# Nanobody designs against a putative Se/S carrier protein-like domain

The starting design is a 117-residue nanobody (VHH) that sits against a largely helical face of a bacterial target, a putative Se/S carrier protein-like domain-containing protein. The structures here are modeled, so every effect on binding is a prediction rather than a measurement.

Target sequence: MEEASRINYYILFENYTQGMLLQELLREEHISSRISPAPRSIQGELGCGMSLLIQPEDIDRVRECIEKNHAEYHHIAALPCQINPRRNRFC

Starting nanobody: EVQLVESGGGLVQPGRSLTLSCAASGFTVDDYVMGWYRQAPGKQRELVAAIFGSETLYADSVKGRFTISRDNAKNSIYLQMNSLRPEDTALYYCAALDLGPDFTYYWGQGTQVTVSS

Co-folded model of the target and the binder:
């Protein structure tokens, strides 16, 4: 299994409406994203706890969508997929 | 048990106003991100407006013309639509995003708004 296929990108937000808008923009461009709780290891003191989970093969298209639309977000973090029976849907 | 019931749609002339209402049950509207979406014939559903706490969000196409609001006492949200245009014609949906670990969306059945001469 390639290491890159196990890395997920999380887009973090200052508020829920930033996350909702970006997901709508991504959906219009047919880019997959999932609303997910932000992993505690990357959330810090910021924001609303909502993230958008992005597959590694899509991240470049996501960055282009953000720049084209001037979409707001806090930052993008890359984490290995965490597998936990009760939390495996976060990967 | 989550239910969203929209009302207030209809046929109106360009430049007129409508108010859409969404009555919620099974949850408190203040606890969810509440929103209005619309779907015009042949198009994908799009976000129109959203509200959570003191935050509001509007699609660029409706900024300055539409206003979302919330009434916690009636457990309802509203969409005031002013200066309606033919391109606002769509089926309008109320939506609620549950902020629990699954981030579940709930949808109403929609109310039709038709803007035509």
């Amino acid at each position: 299994m390639e290491e890159a296929s196990r890395i997920n990108y999380y887009i973090l937000f200052e508020n829920y409406t930033q996350g909702m808008l970006l997901q709508e923009l991504l959906r219009e461009e047919h880019i997959s994203s999932r609303i997910s709780p932000a992993p505690r290891s990357i959330q810090g003191e910021l924001g609303c706890g909502m993230s958008l989970l992005i597959q590694p093969e899509d991240i470049d298209r996501v960055r282009e969508c953000i720049e084209k639309n001037h979409a707001e977000y806090h930052h993008i973090a890359a984490l290995p997929c965490q597998i936990n029976p009760r939390r495996n849907r976060f990967c | 048990e989550v239910q969203l019931v929209e009302s207030g749609g209809g046929l109106v002339q360009p430049g007129r106003s409508l108010t859409l209402s969404c009555a919620a049950s099974g949850f408190t509207v203040d606890d969810y991100v509440m929103g209005w979406y619309r779907q015009a014939p042949g198009k994908q559903r799009e976000l129109v407006a959203a509200i959570f706490g003191s935050e509001t969000l509007y699609a660029d196409s409706v900024k300055g013309r539409f206003t979302i609001s919330r009434d916690n006492a009636k457990n309802s949200i509203y969409l005031q639509m002013n200066s309606l245009r033919p391109e606002d014609t769509a089926l309008y949906y109320c939506a609620a995003l549950d902020l629990g670990p699954d981030f579940t969306y709930y949808w109403g059945q929609g109310t039709q708004v038709t803007v035509s001469s």

Residues are numbered sequentially along each chain, without an antibody numbering scheme. The binder's Val33 (CDR1), Ala50 and Phe52 (CDR2) and Leu99 (CDR3) together cover Tyr16 and Met20 on a target helix. CDR2 also reaches target Asn15, Thr17 and Leu21, while binder Phe103 in CDR3 rests on neighboring strands. In the framework, Arg45 and Leu47 make backbone hydrogen bonds to target Arg27 and Glu24, and Glu46 lies near the like charge of target Glu28.

Design 1. The first swap puts glycine in place of Leu57, a CDR2 residue lying against Thr17 and Leu21 of the target helix. The result is far superior by the score and becomes the best design so far. Gly57 only grazes those residues, but binder Leu47 now meets target Leu21, and binder Leu97 and Tyr105 reach target Met20. Removing the bulky side chain probably lets the nanobody settle closer to the helix.

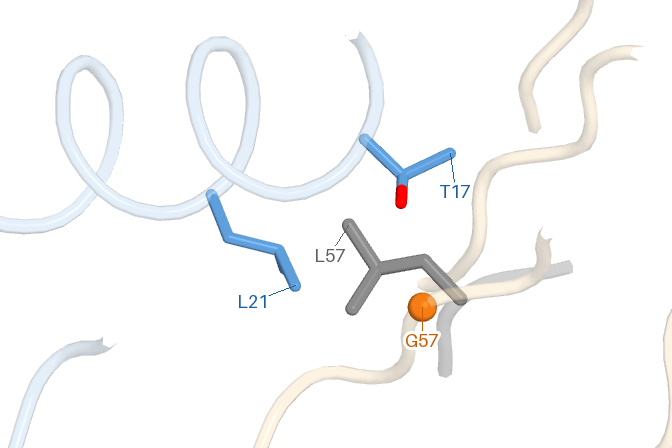
Glycine in place of Leu57 beside target Thr17 and Leu21, with the old side chain in gray, the new residue in orange and target residues in blue. The close-ups each come from a single predicted structure, whose polar contacts are dashed; the discussion ignores those that don't recur across predictions.

Design 2. With Gly57 carried forward, histidine goes in place of Glu55, which rests on Asn15 in a target loop. This design is inferior by the score. His55 keeps that contact, and binder Tyr37 gains one with target Met20. The contacts do not explain the decline, though the lost negative charge might.

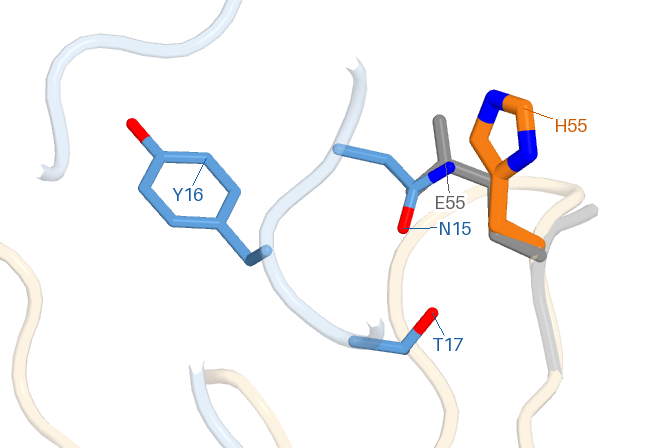
Histidine in place of Glu55, near target Asn15, Tyr16 and Thr17.

Design 3. Leucine goes in place of Glu55, the CDR2 neighbor of target Asn15. By the score it is far inferior to design 1. The nanobody has no reliable modeled position, so new contacts cannot be assigned. A hydrophobic side chain may be a poor substitute for a carboxylate beside this polar loop residue.

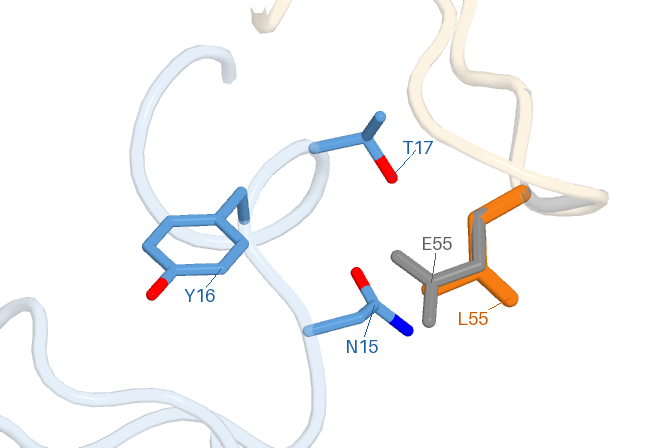
Leucine in place of Glu55, laid onto the earlier design's pose, with target Asn15, Tyr16 and Thr17.

Design 4. Alanine in place of Glu55 trims the side chain that meets target Asn15 to a methyl group. The design is far inferior by the score, and its placement on the target is uncertain. Since alanine adds no bulk, the cost probably comes from losing something glutamate supplies.

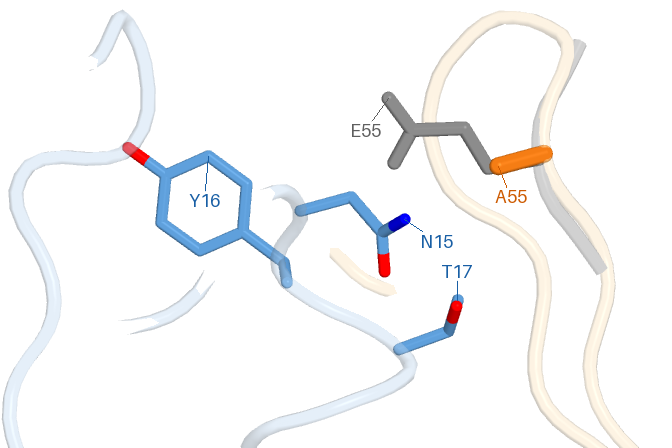
Alanine in place of Glu55, overlaid on the earlier pose beside target Asn15, Tyr16 and Thr17.

Design 5. Two swaps come together: valine in place of Gly57, which skims target Thr17 and Leu21, and tyrosine in place of Leu99, which leans on target Tyr16. The pair is far inferior by the score, and no dependable binding arrangement emerges. Both swaps add bulk against the helix, so either could cause crowding.

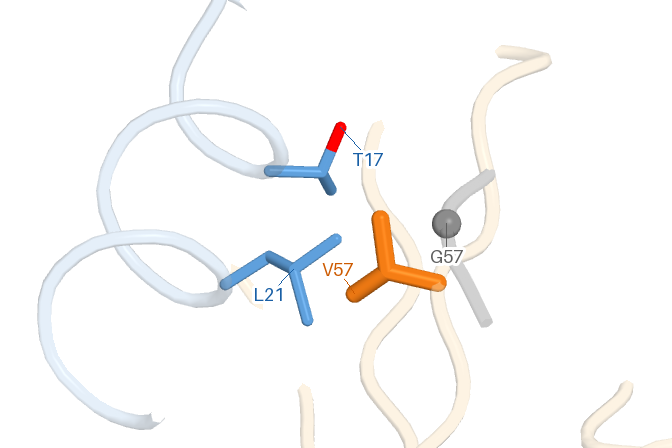
Valine in place of Gly57, with target Thr17 and Leu21.

Design 6. CDR3 takes isoleucine in place of Leu99 and serine in place of Tyr105, whose side chains touch target Tyr16 and Met20 respectively. Against the best design so far, this is inferior by the score. Ile99 still meets Tyr16, but Ser105 has no lasting contact, and binder Val33 also loses touch with Met20. Reduced burial of that methionine is a plausible cause, although the swaps cannot be judged separately.

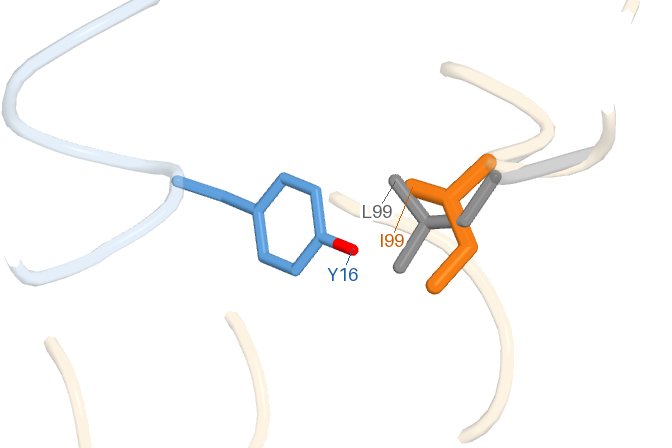
Isoleucine in place of Leu99, next to target Tyr16.

Design 7. This design has threonine in place of Glu55, beside target Asn15, and arginine in place of Phe103, whose ring lies on target Ile35, Ser36, Pro37 and Met50. It proves far inferior by the score and cannot be placed with confidence. Removing the acid and bringing a charge to a mostly nonpolar patch could both contribute.

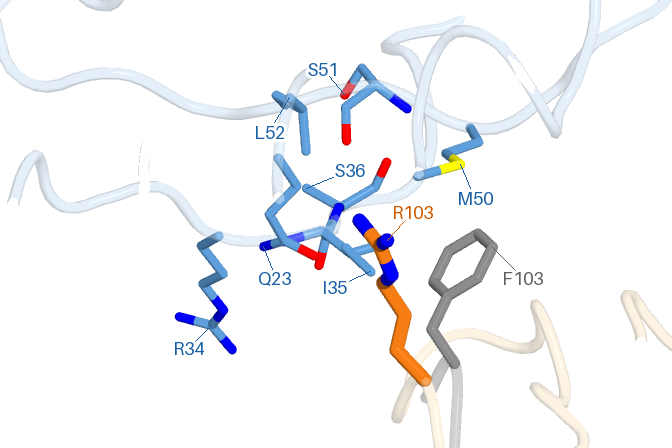
Arginine in place of Phe103, laid onto the earlier pose, with target Gln23, Arg34, Ile35, Ser36, Met50, Ser51 and Leu52.

Design 8. Leucine goes in place of Ile51, which brushes target Thr17, and tyrosine in place of Leu97, which presses on target Met20. By the score the combination is far inferior, and the geometry of the complex is unresolved. Tyrosine may be too large for the space beside Met20, but an effect of the CDR2 swap cannot be excluded.

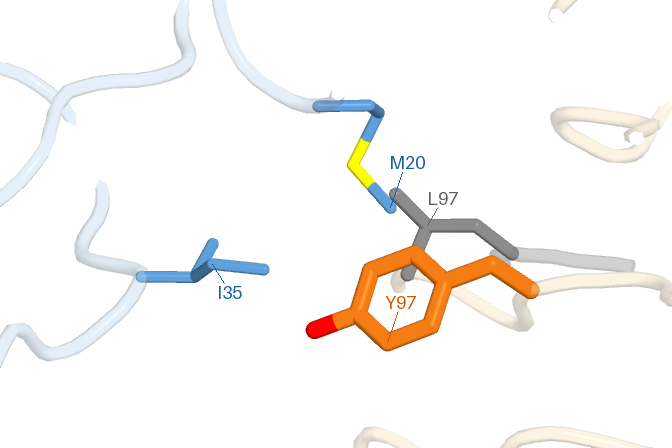
Tyrosine in place of Leu97, with target Met20 and Ile35.

Design 9. Glutamine in place of Glu55 offers target Asn15 a neutral neighbor of nearly the same shape. This design is far inferior by the score. Gln55 stays against Asn15 and even adds a hydrogen bond to it, so lost contact is not the explanation. The close match in shape points to the negative charge as the useful feature.

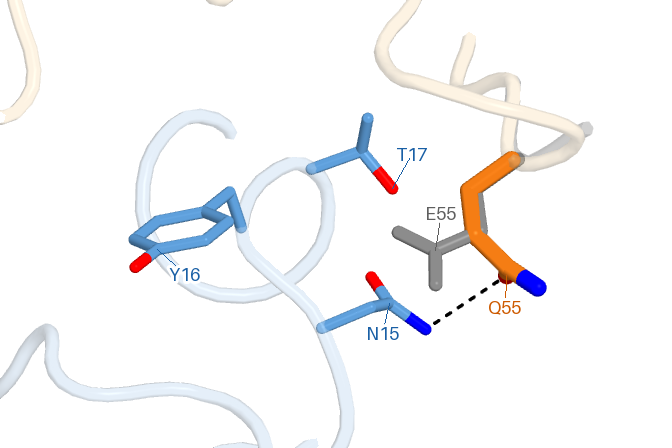
Glutamine in place of Glu55, beside target Asn15, Tyr16 and Thr17.

Design 10. The only swap is serine in place of Phe103, the ring covering target Ile35, Ser36, Pro37 and Met50. The outcome is far inferior by the score, with no trustworthy placement of the nanobody. A small polar side chain cannot cover the same surface, which suggests that phenylalanine anchors CDR3 on the strands.

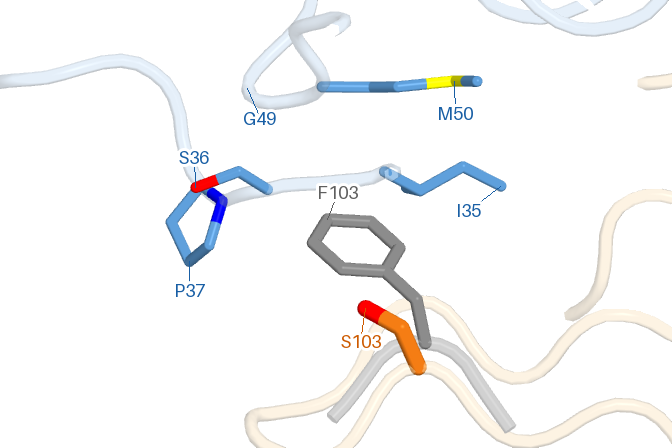
Serine in place of Phe103, overlaid on the earlier pose with target Ile35, Ser36, Pro37, Gly49 and Met50.

Design 11. Arginine goes in place of Ile51, at the edge of target Thr17, along with leucine in place of Phe103 on the target's strand patch. Together they are far inferior by the score and leave the binding mode uncertain. Leucine may lack the broad face of the ring, or arginine may disturb the packing of CDR2.

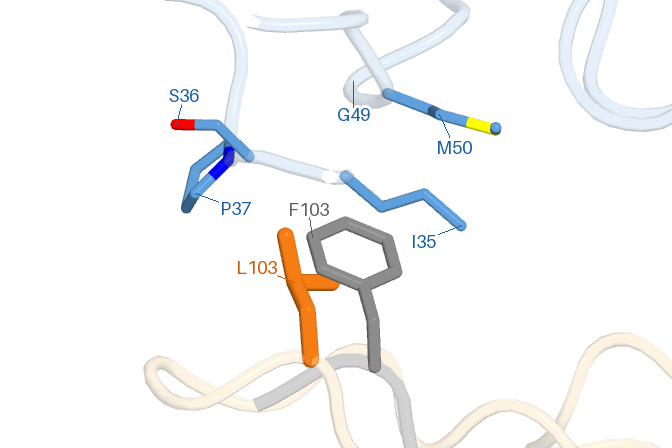
Leucine in place of Phe103, with target Ile35, Ser36, Pro37, Gly49 and Met50.

Design 12. Aspartate in place of Glu55 shortens the acidic side chain on target Asn15 by one carbon. It is superior by the score, and the best design so far now carries Asp55 and Gly57. Asp55 keeps the Asn15 contact, while binder Glu46 comes near target Glu24, a pairing of like charges that is unlikely to help. The gain may come from holding the same charge on a less flexible side chain.

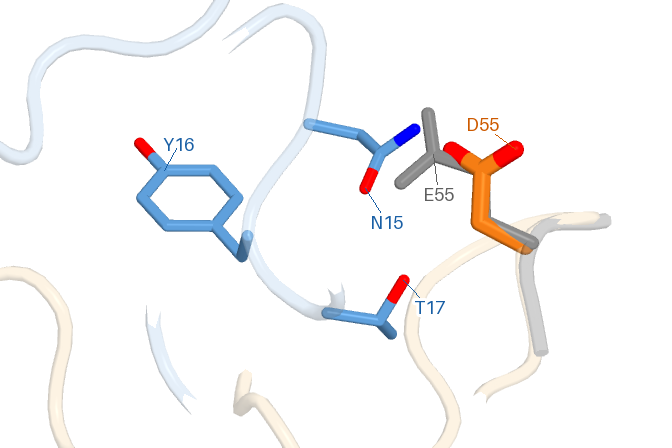
Aspartate in place of Glu55, near target Asn15, Tyr16 and Thr17.

Design 13. CDR2 receives lysine in place of Gly57 and leucine in place of Tyr58. Both old residues lightly touch target Leu21, and Gly57 also skims Thr17. Compared with design 12, this is far inferior by the score. Lys57 lies against Thr17 and forms a salt bridge with target Glu72, while Leu58 makes no consistent contact. Binder Gln44 gains a hydrogen bond to target His30, binder Ala50 reaches Thr17, and binder Glu46 leaves target Glu24. These scattered changes suggest a shift in how the nanobody sits, perhaps to accommodate lysine, that the new bonds do not repay.

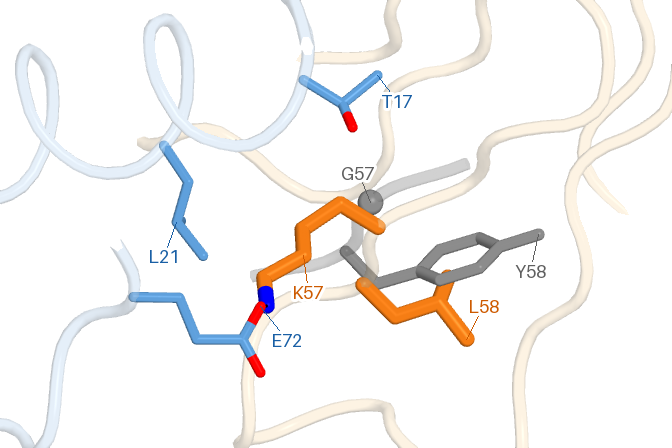
Lysine in place of Gly57 and leucine in place of Tyr58, with target Thr17, Leu21 and Glu72.

Design 14. Isoleucine goes in place of Ala59, which just reaches target Leu21, and tryptophan in place of Leu99, a partner of target Tyr16. The result is far inferior by the score. Ile59 remains peripheral. Trp99 spans target Tyr16, Ile35 and Met50, while binder Phe103 loses its contact with Met50. The large indole may compete with Phe103 for the strand patch, though its effect is not isolated.

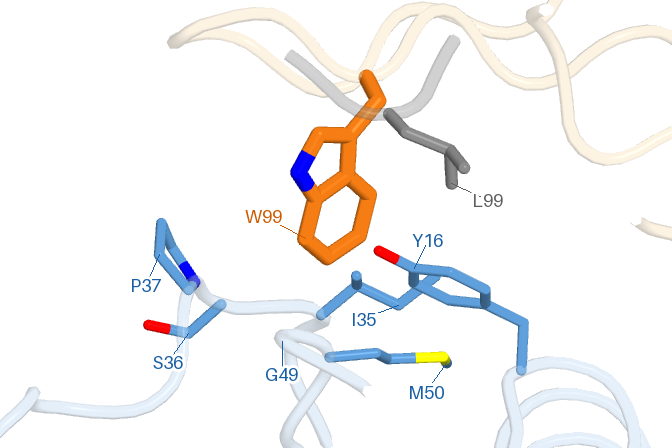
Tryptophan in place of Leu99, with target Tyr16, Ile35, Ser36, Pro37, Gly49 and Met50.

Design 15. Glutamine goes in place of Ile51, which has only a glancing contact with target Thr17. The design is about level by the score, and Ile51 is retained. Gln51 touches Thr17 just as lightly, so this position seems to contribute little directly to the interface.

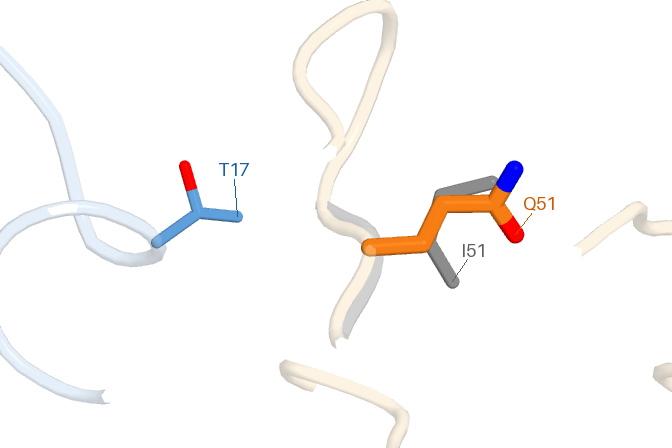
Glutamine in place of Ile51, beside target Thr17.

Design 16. The swaps are glutamine in place of Asp55, on target Asn15, and valine in place of Leu99, on target Tyr16. By the score this is far inferior to the best design so far. Both contacts persist, and Gln55 again hydrogen bonds to Asn15. As in design 9, the missing charge is a likely cause, and the shorter valine may add to the cost.

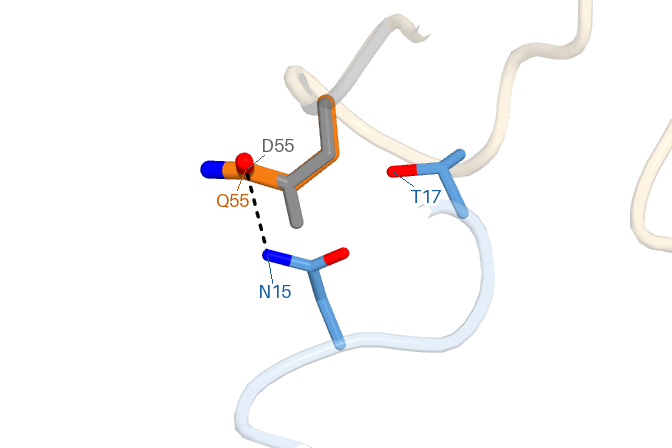
Glutamine in place of Asp55, with target Asn15 and Thr17.

Design 17. Alanine in place of Leu99 cuts back the CDR3 side chain resting against target Tyr16. This single swap is far inferior by the score. Ala99 still touches the ring, but a methyl group presumably buries much less of it than leucine does.

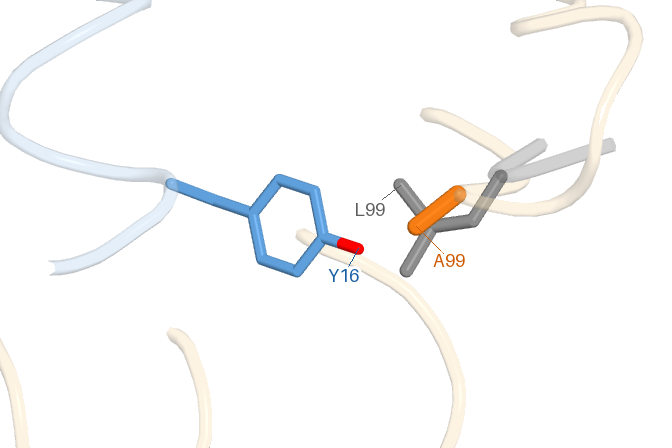
Alanine in place of Leu99, next to target Tyr16.

Design 18. Histidine goes in place of Phe52, which sits against target Tyr16, and leucine in place of Tyr58, which grazes target Leu21. The pair is superior by the score, and both swaps are kept. His52 stays on Tyr16 and Leu58 only brushes Leu21, so the contacts neither explain the gain nor assign it to one swap. The presence of Leu58 here does suggest that Lys57 is the larger problem in design 13.

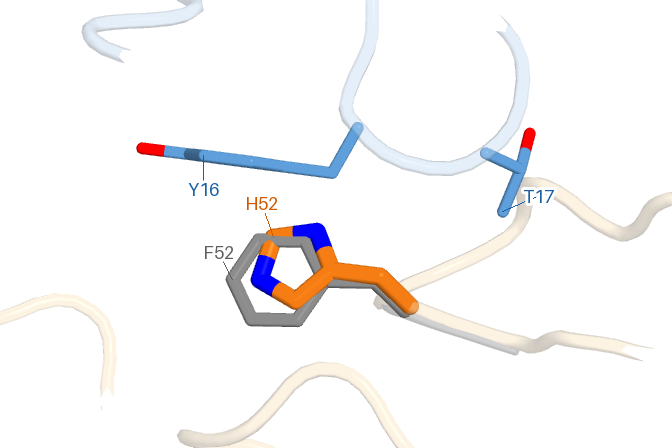
Histidine in place of Phe52, with target Tyr16 and Thr17.

Design 18 is the best overall. It carries His52, Asp55, Gly57 and Leu58, all in CDR2, is far superior to the starting design by the score, and has a confidently modeled interface.

Final nanobody: EVQLVESGGGLVQPGRSLTLSCAASGFTVDDYVMGWYRQAPGKQRELVAAIHGSDTGLADSVKGRFTISRDNAKNSIYLQMNSLRPEDTALYYCAALDLGPDFTYYWGQGTQVTVSS

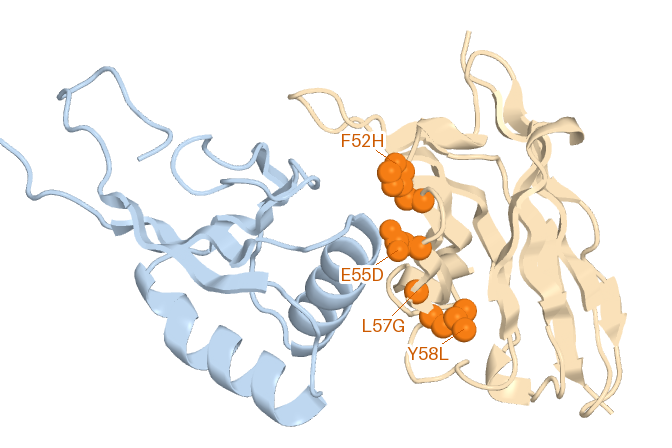
The whole final complex, with the target in pale blue, the binder in pale orange and the side chains that differ from the start as orange spheres.

Against this target, the predictions favor a binder that covers two largely nonpolar patches. On the helix, target Tyr16 is met by binder Val33, His52 and Leu99, and target Met20 by binder Val33, Leu47, Ala50, Leu97 and Tyr105. On the strands, binder Phe103 covers target Ile35, Ser36, Pro37 and Met50. Framework Gln44 and Leu47 add hydrogen bonds to target Arg27 and Glu24, although no swap tests them.

The favored side chains are phenylalanine at binder position 103 and leucine at 99, where alanine alone is costly and the other replacements appear only in inferior pairs. Position 55 prefers an acid, with aspartate ahead of glutamate, and glycine at 57 appears to allow a close approach to the helix. His52 and Leu58 are favored as a pair, and position 51 tolerates glutamine. The predictions argue against removing the charge at 55, shrinking 99 or 103 to a small residue, and probably restoring bulk at 57, even when a swap offers a new hydrogen bond or salt bridge.